Designing a minibinder against a nuclear transport factor 2 family protein

The target is a bacterial nuclear transport factor 2 family protein.

Target sequence: MNAPHERDDAPLAAADAYFDAWRTNRPDDLADVLAPDVRVNGPLGRIDGADRYRAALARIFDLTDRLDLRRRWVEGDDVMTWFDLHPRGGDEPFPVASWLHVENGRVARVDVTFDVGRLLRAGDPRYSTDED

Starting binder sequence: SEPDLTPEQREIARRYPPTVMLVRMFFIEVNPEAEPSEPYVPGLSEEDQRKLREIAEIARKIDAAAQ

Computed backbone of the complex, before any changes:
Amino acid sequence: MNAPHERDDAPLAAADAYFDAWRTNRPDDLADVLAPDVRVNGPLGRIDGADRYRAALARIFDLTDRLDLRRRWVEGDDVMTWFDLHPRGGDEPFPVASWLHVENGRVARVDVTFDVGRLLRAGDPRYSTDED
Amino acid sequence: SEPDLTPEQREIARRYPPTVMLVRMFFIEVNPEAEPSEPYVPGLSEEDQRKLREIAEIARKIDAAAQ
């Protein structure tokens, strides 16, 4: 069995740089990782453009205690990553699936999925016994 | 200055800060062209849609206090 992945490593390198910027809280590193016109779709909405997404990610990076990368799949120019985001200020991890599409060595599209209902219920005191 | 939160709203914001921050970010800060109507996420239960509206009200108050 050979190692056929060295020629398609541009998508992996882009994904690695993307998550490394997050893990190390270095949003400025994303300037060379994101396509200028990147399109981001998630369950809470859409973000267009690298400047807007980098600003959003800077906020999310500051909120992040750590990432636990569970699985990654690569097919062609697409990288799927399943990970747990462990936020500061909360005990529950945030399971996330991110689909990165890479063009010209840069992340051109991001599709993100997570359970919005779970997010909303985590802050709701009616789902907790901590009322004192 | 301080946001104009009710005691219940302040407790919600305190319990899990990421919830209010993400709703504020996606529905107020990053998508300024978003319609001024209530936030909506397809596929949520009726109860969770109501929670989303409650969280968005908190986010609006926090945003207003921050200018």

All structures here, and all verdicts on whether a mutation strengthens, weakens or maintains binding, are computed rather than measured.

1. What does F27→V, in helix 2 of the binder, do to binding? Result: The mutant is predicted to bind more weakly than the starting sequence. F27 rests against target L44, whereas with valine the binder has no reliably modelled position on the target. The shorter, branched side chain may cover L44 less well or support the helix poorly. The starting design remains the parent sequence.

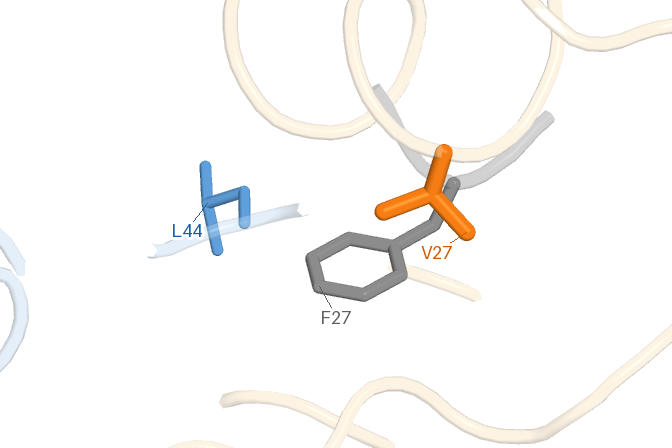
F27→V beside target L44, with the old side chain in gray, the new one in orange and target residues in blue. Dashes in these pictures mark polar contacts in a single prediction; the text goes by what most predictions agree on, which may be fewer bonds.

2. How does M21→E, which puts a negative charge on binder helix 2, fare? Result: Predicted affinity increases. M21 lies against target L63, and glutamate keeps that contact while adding a salt bridge to target R59. Nearby, binder R24 now leans on target R59, and binder M25 reaches target I47 and Y53. Glutamate probably suits this spot because its carbon stem can meet the leucine while its tip pairs with the arginine. The mutation is carried into the parent sequence.

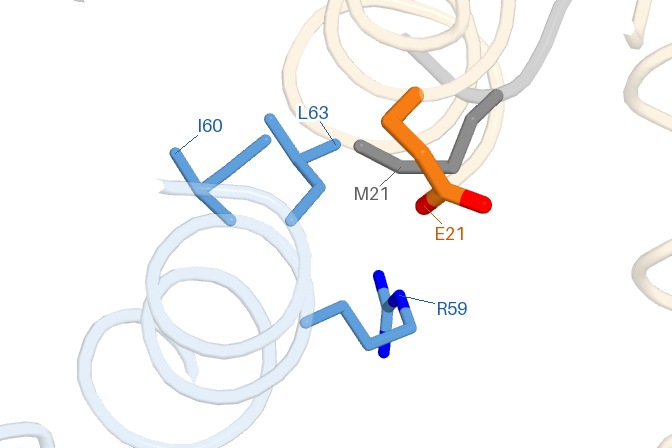
M21→E with target R59, I60 and L63.

3. What follows from L52→Q in binder helix 3? Result: The mutant is a far poorer predicted binder, and L52 stays. The leucine makes a hydrophobic contact with target L120, but the glutamine mutant yields no dependable model of the complex. A likely reason is the cost of taking a polar amide out of water and placing it among nonpolar side chains.

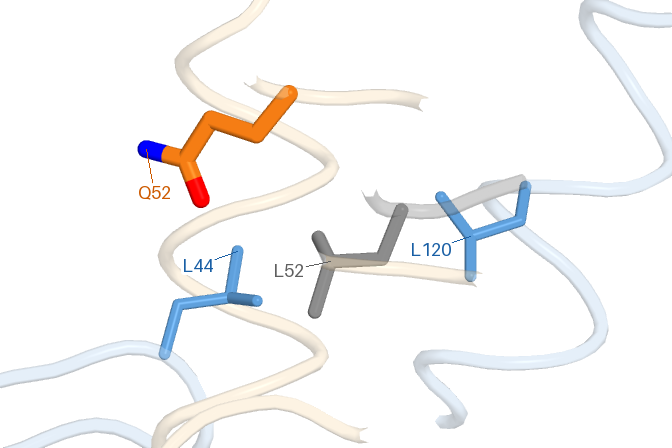
L52→Q, overlaid on the pose of the parent sequence, with target L44 and L120.

4. What is the effect of F26→I, an exchange of hydrophobic residues in binder helix 2? Result: The mutation is predicted to diminish binding. The F26 ring spans target V40, L44, G45 and I47, of which isoleucine reaches only L44. Binder V41 gains a contact with target L44, but binder T19, L22 and R24 lose theirs with target L120, F94 and R59, respectively. This surface seems to need the breadth of a ring, which can lie close over a glycine. F26 is retained.

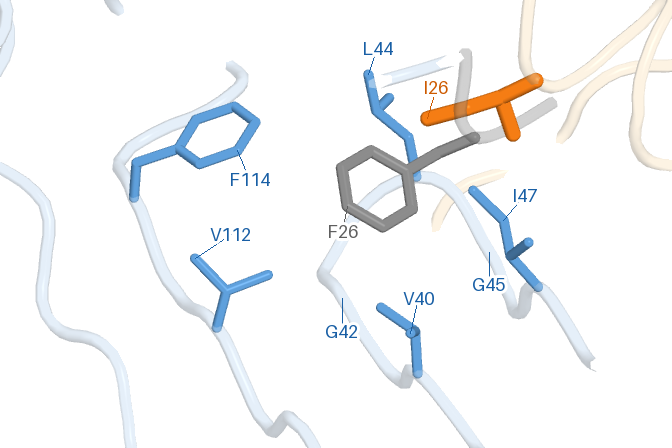
F26→I with target residues including V40, L44, G45 and I47.

5. How does the binder respond to V23→W in helix 2? Result: Predicted affinity decreases sharply. Valine only grazes target L44, and with tryptophan the binder cannot be placed with confidence. A light contact need not mean there is room to spare, and the large indole may crowd the interface or the binder's own fold. The parent sequence keeps V23.

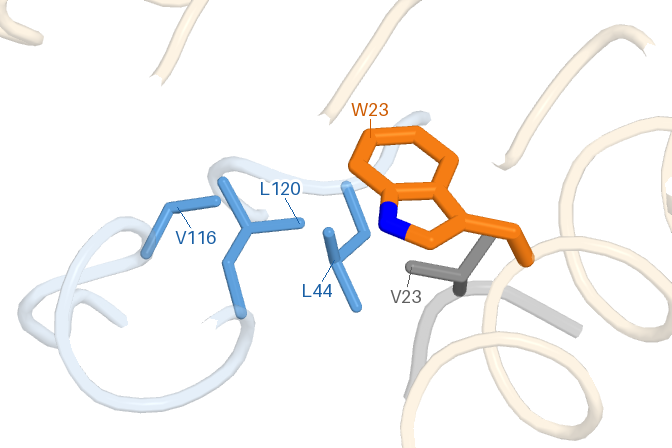
V23→W with target L44, V116 and L120.

6. What happens with E21→H in binder helix 2? Result: The mutant is predicted to bind much more weakly. E21 pairs with target R59 and touches target L63, while histidine gives no trustworthy bound structure. Being mostly neutral, it cannot replace the salt bridge. The earlier methionine was also neutral and did dock, so the shape or polarity of the ring may add to the penalty. E21 stays.

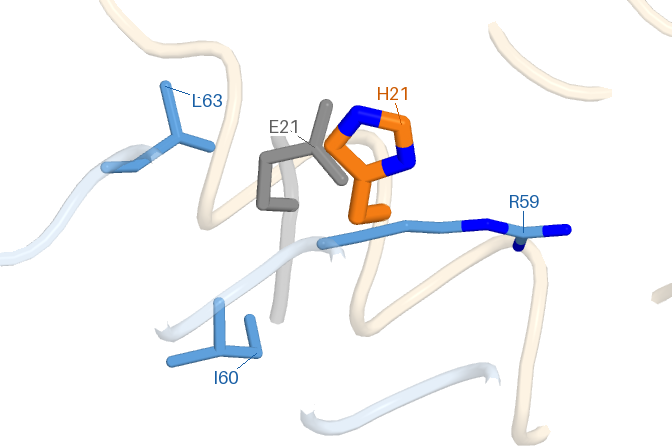
E21→H with target R59, I60 and L63.

7. Does P18→L, early in binder helix 2, alter binding? Result: The mutation is predicted to boost binding. Proline touches only target P87, whereas leucine also reaches target I60, L85 and F94. Binder E29 gains a backbone hydrogen bond to target R52. In exchange, binder R15 leaves target P125, and binder Y16 loses its contact with target P87 and its hydrogen bond to the backbone of target E92. Fuller coverage of the hydrophobic patch appears to outweigh these losses. L18 joins the parent sequence.

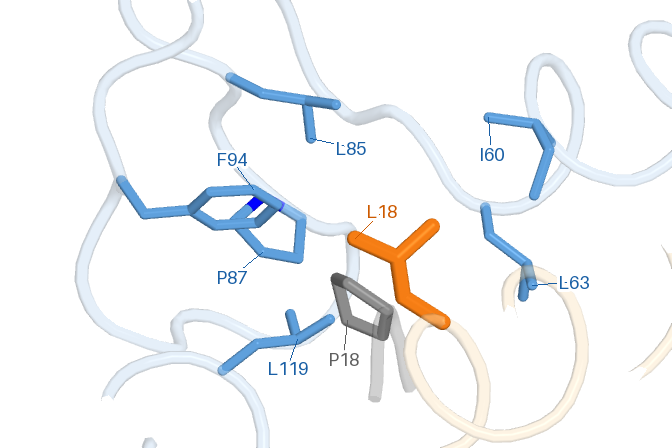
P18→L with target residues including I60, L85, P87 and F94.

8. What comes of the charge reversal E29→R in binder helix 2? Result: The mutant is a poorer predicted binder. E29 forms a salt bridge with target R59 and a backbone hydrogen bond to target R52, but arginine finds no lasting partner. Binder R24 also parts from target R59, and binder M25 from target I47 and Y53. Repulsion from the target's arginines plausibly disturbs this stretch of helix. The mutation is dropped.

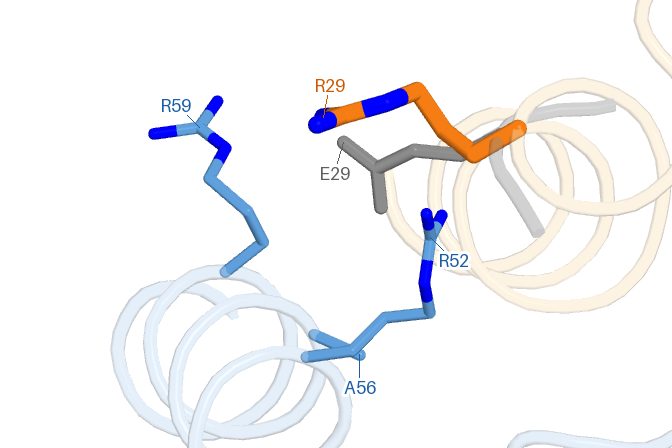
E29→R with target R52, A56 and R59.

9. How does E21→D, which shortens an acidic side chain in binder helix 2, compare? Result: Predicted affinity decreases greatly. Like glutamate, aspartate touches target R59 and L63 and forms the salt bridge with R59, so the contacts do not explain the drop. Its shorter reach or lower tendency to form helices could be responsible. The parent sequence retains E21.

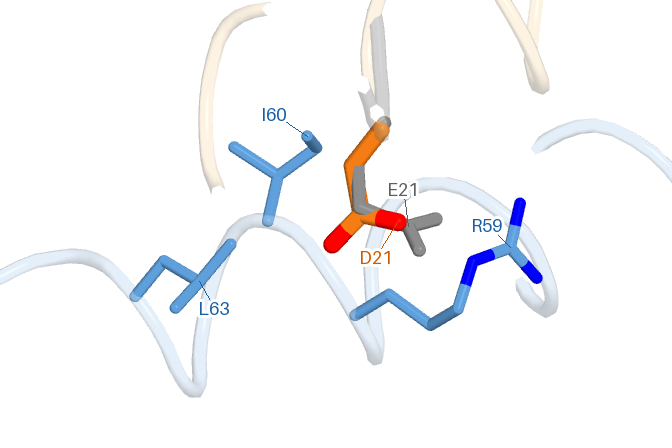
E21→D with target R59, I60 and L63.

10. What does M25→F do in the middle of binder helix 2? Result: Predicted affinity is about the same. Methionine lies against target I47, Y53, A56 and I60, while phenylalanine shifts to target A55, A56 and R59. Binder Y16, L22 and F26 gain contacts with target L120, L44 and R46, respectively, but binder R24 and E29 lose their hold on target R59, and E29 its hydrogen bond to target R52. The gains and losses seem to cancel, and M25 stays.

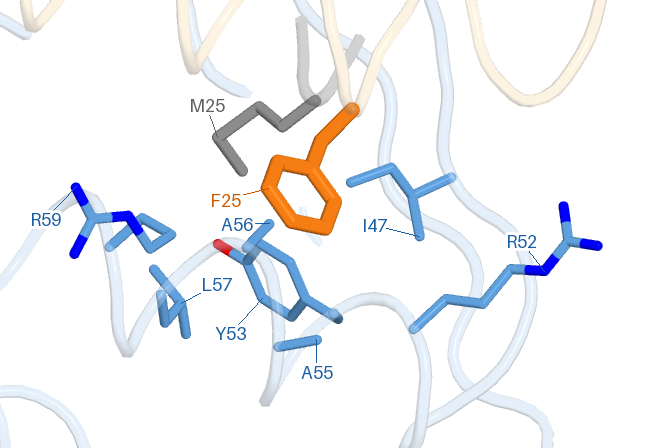
M25→F with target residues including I47, Y53, A55, A56 and R59.

11. What is the outcome of the charge reversal R24→E in binder helix 2? Result: The mutant is predicted to bind far more weakly. R24 rests against target R59 despite their like charges. Glutamate might be expected to pair with that arginine, yet it makes no stable target contact, although binder E21 gains one with target I60. The lost packing may matter more than the relief of repulsion, and another acid near binder E21 may be unfavorable. R24 is kept.

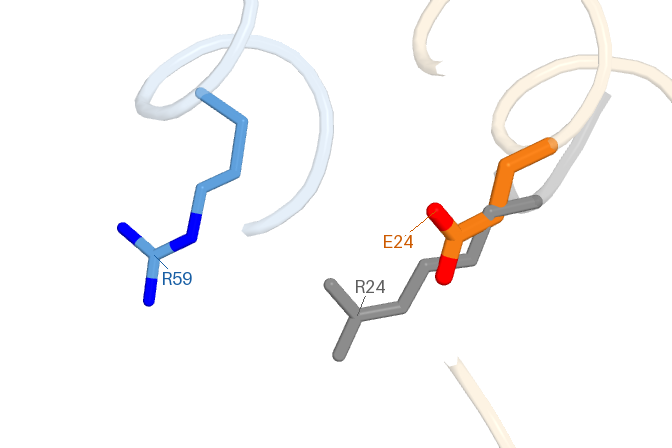
R24→E with target R59.

12. How does E47→R, in binder helix 3, affect binding? Result: The mutation is predicted to diminish binding. Glutamate merely brushes target Y127, while arginine forms a salt bridge with target D132. Binder M25 gains a contact with target L57, and binder E29 loses its backbone hydrogen bond to target R52. D132 ends the target chain shown and may be mobile, so pairing with it could be worth little. The parent sequence is unchanged.

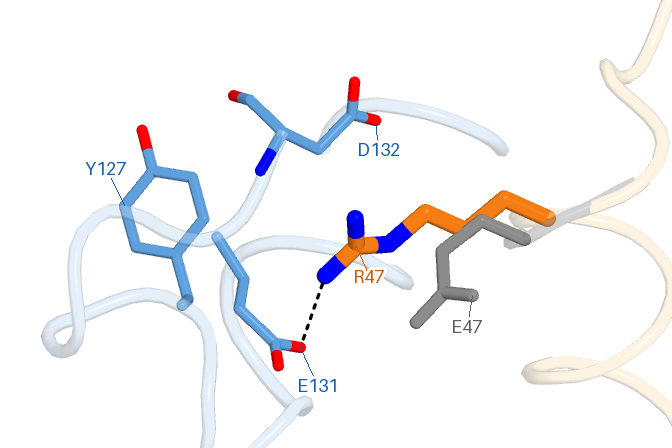
E47→R with target Y127, E131 and D132.

13. What happens when T19→L replaces a small polar residue in binder helix 2? Result: The mutant is predicted to bind more tightly. In the parent sequence threonine touches target L119, whereas leucine covers both L119 and L120. Binder Y16 now meets target L120 and hydrogen bonds to its backbone, and binder R15 regains target P125, though binder L18 leaves target P87. Leucine probably matches this nonpolar surface better, and it also favors a helix. L19 is carried forward.

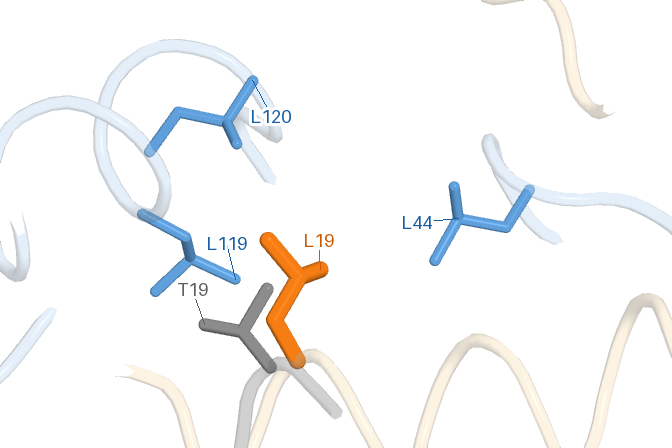
T19→L with target L44, L119 and L120.

14. Does R15→Y, in binder helix 1, make a difference? Result: Predicted affinity decreases. Arginine lies along target G123 and P125, but tyrosine keeps only P125. Binder L18 recovers target P87, while a hydrogen bond between the backbones of binder F26 and target R46 disappears. A long, flexible side chain may follow this surface better than a rigid ring does. R15 remains.

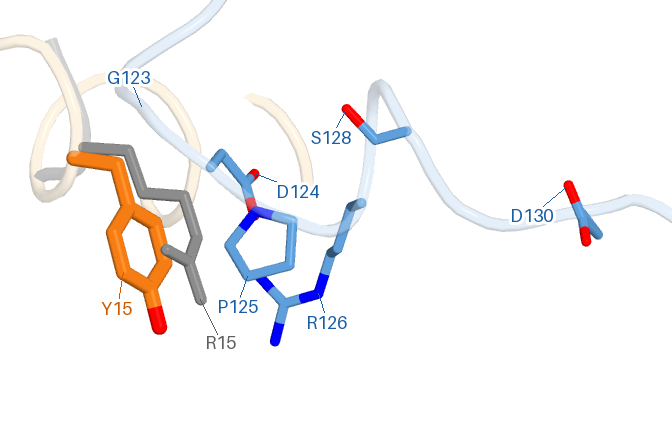
R15→Y with target residues including G123, D124, P125 and R126.

15. What follows when E29→G removes a side chain from binder helix 2? Result: Predicted binding is essentially unchanged. The salt bridge to target R59 goes, and glycine makes a backbone hydrogen bond to target R52. That bridge thus seems dispensable, which suggests that E29→R suffers from the added positive charge or bulk more than from the missing acid. The parent sequence keeps E29.

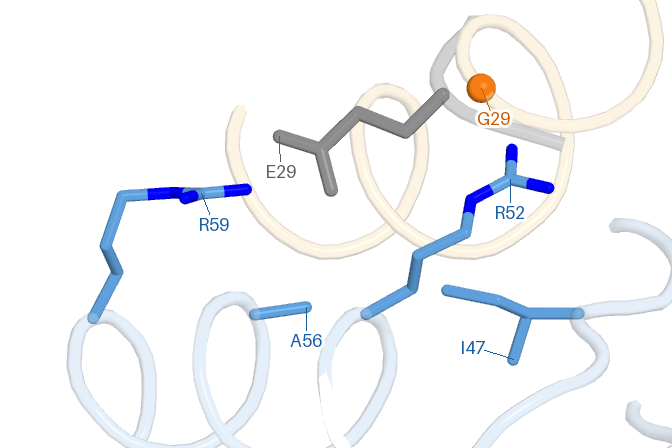
E29→G with target I47, R52, A56 and R59.

16. How does P39→L, in the loop between binder helices 2 and 3, fare? Result: The mutant is a better predicted binder. Proline has no persistent target contact, and leucine only skims target L44. Elsewhere, binder L18 gains target P87 and binder V30 gains target R52, while binder M25 loses target L57 and binder F26 loses its backbone hydrogen bond with target R46. These contacts do not clearly explain the gain, though the loop may settle differently without proline. L39 enters the parent sequence.

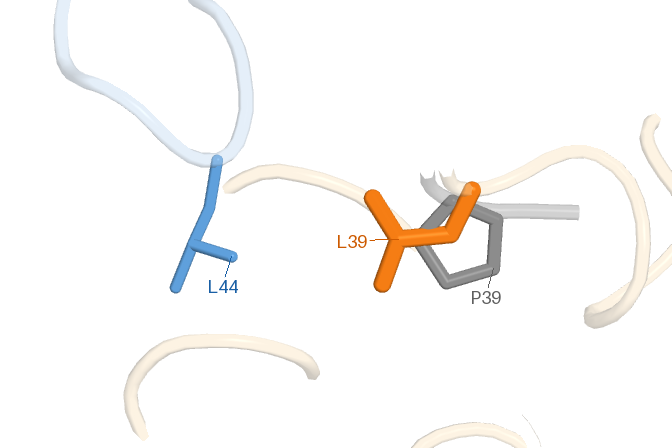
P39→L with target L44.

17. What is the effect of R24→Y, which puts an aromatic ring on binder helix 2? Result: The mutant is predicted to bind about as tightly as the parent sequence. Tyrosine still rests on target R59, without the like charge, and salt bridges appear from binder E29 to target R52 and from binder K51 to target D124. Taken with R24→E, this suggests that packing against R59 counts for more here than carrying a positive charge. R24 stays.

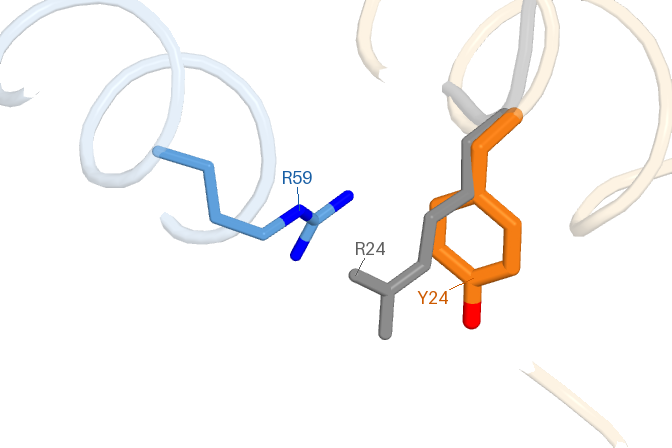
R24→Y with target R59.

18. What does D48→E, which lengthens an acidic side chain in binder helix 3, do? Result: Predicted affinity holds roughly steady. Either residue touches target L120 and forms a salt bridge with target R121, although binder L18 loses target P87 in the mutant. Unlike binder position 21, this site appears to accept either length of acid. D48 is retained.

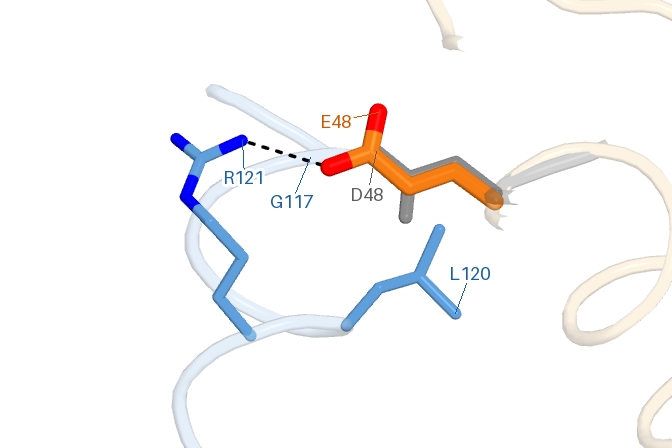
D48→E with target G117, L120 and R121.

The best design overall combines P18→L, T19→L, M21→E and P39→L. It is predicted to bind far more tightly than the starting sequence, and its interface is modelled with confidence.

Final binder sequence: SEPDLTPEQREIARRYPLLVELVRMFFIEVNPEAEPSELYVPGLSEEDQRKLREIAEIARKIDAAAQ

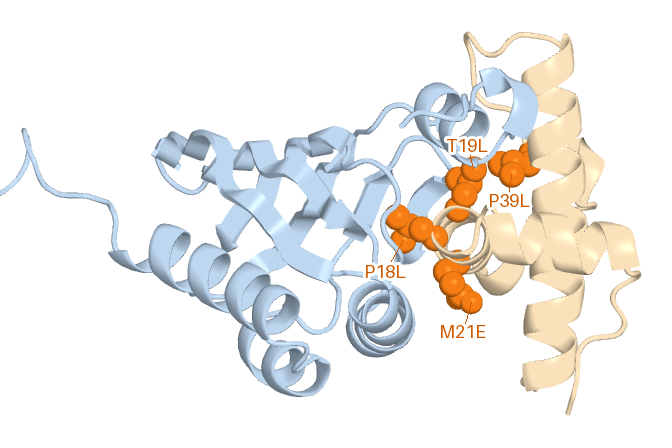
The whole final complex, with the target in pale blue, the binder in pale orange and the side chains that differ from the start as orange spheres.

Against this target, the predictions favor a broad hydrophobic face on binder helix 2. Leucine suits position 18, against target I60, L63, P87 and F94, and position 19, against target L119 and L120. Phenylalanine is preferred to isoleucine at binder position 26, over target V40 and L44 to I47, and to valine at position 27. Binder position 25 takes methionine or phenylalanine. Outside that helix, the predictions favor arginine over tyrosine at binder position 15, leucine over glutamine at 52 and, for less clear reasons, leucine over proline at 39.

Around target R59, the preferences are specific. Binder position 21 does best with glutamate, while position 24 appears to need a side chain that can lie against the arginine, as arginine and tyrosine both do. Binder position 29 accepts glutamate or glycine. Across the interface, either acid serves at binder position 48, opposite target R121.

The binder substitutions that the predictions most strongly disfavor are histidine or aspartate at 21, bulky tryptophan at 23, glutamate at 24 and polar glutamine at 52. Arginine at 29 or 47 is also best avoided, even where, as at 47, it adds a salt bridge.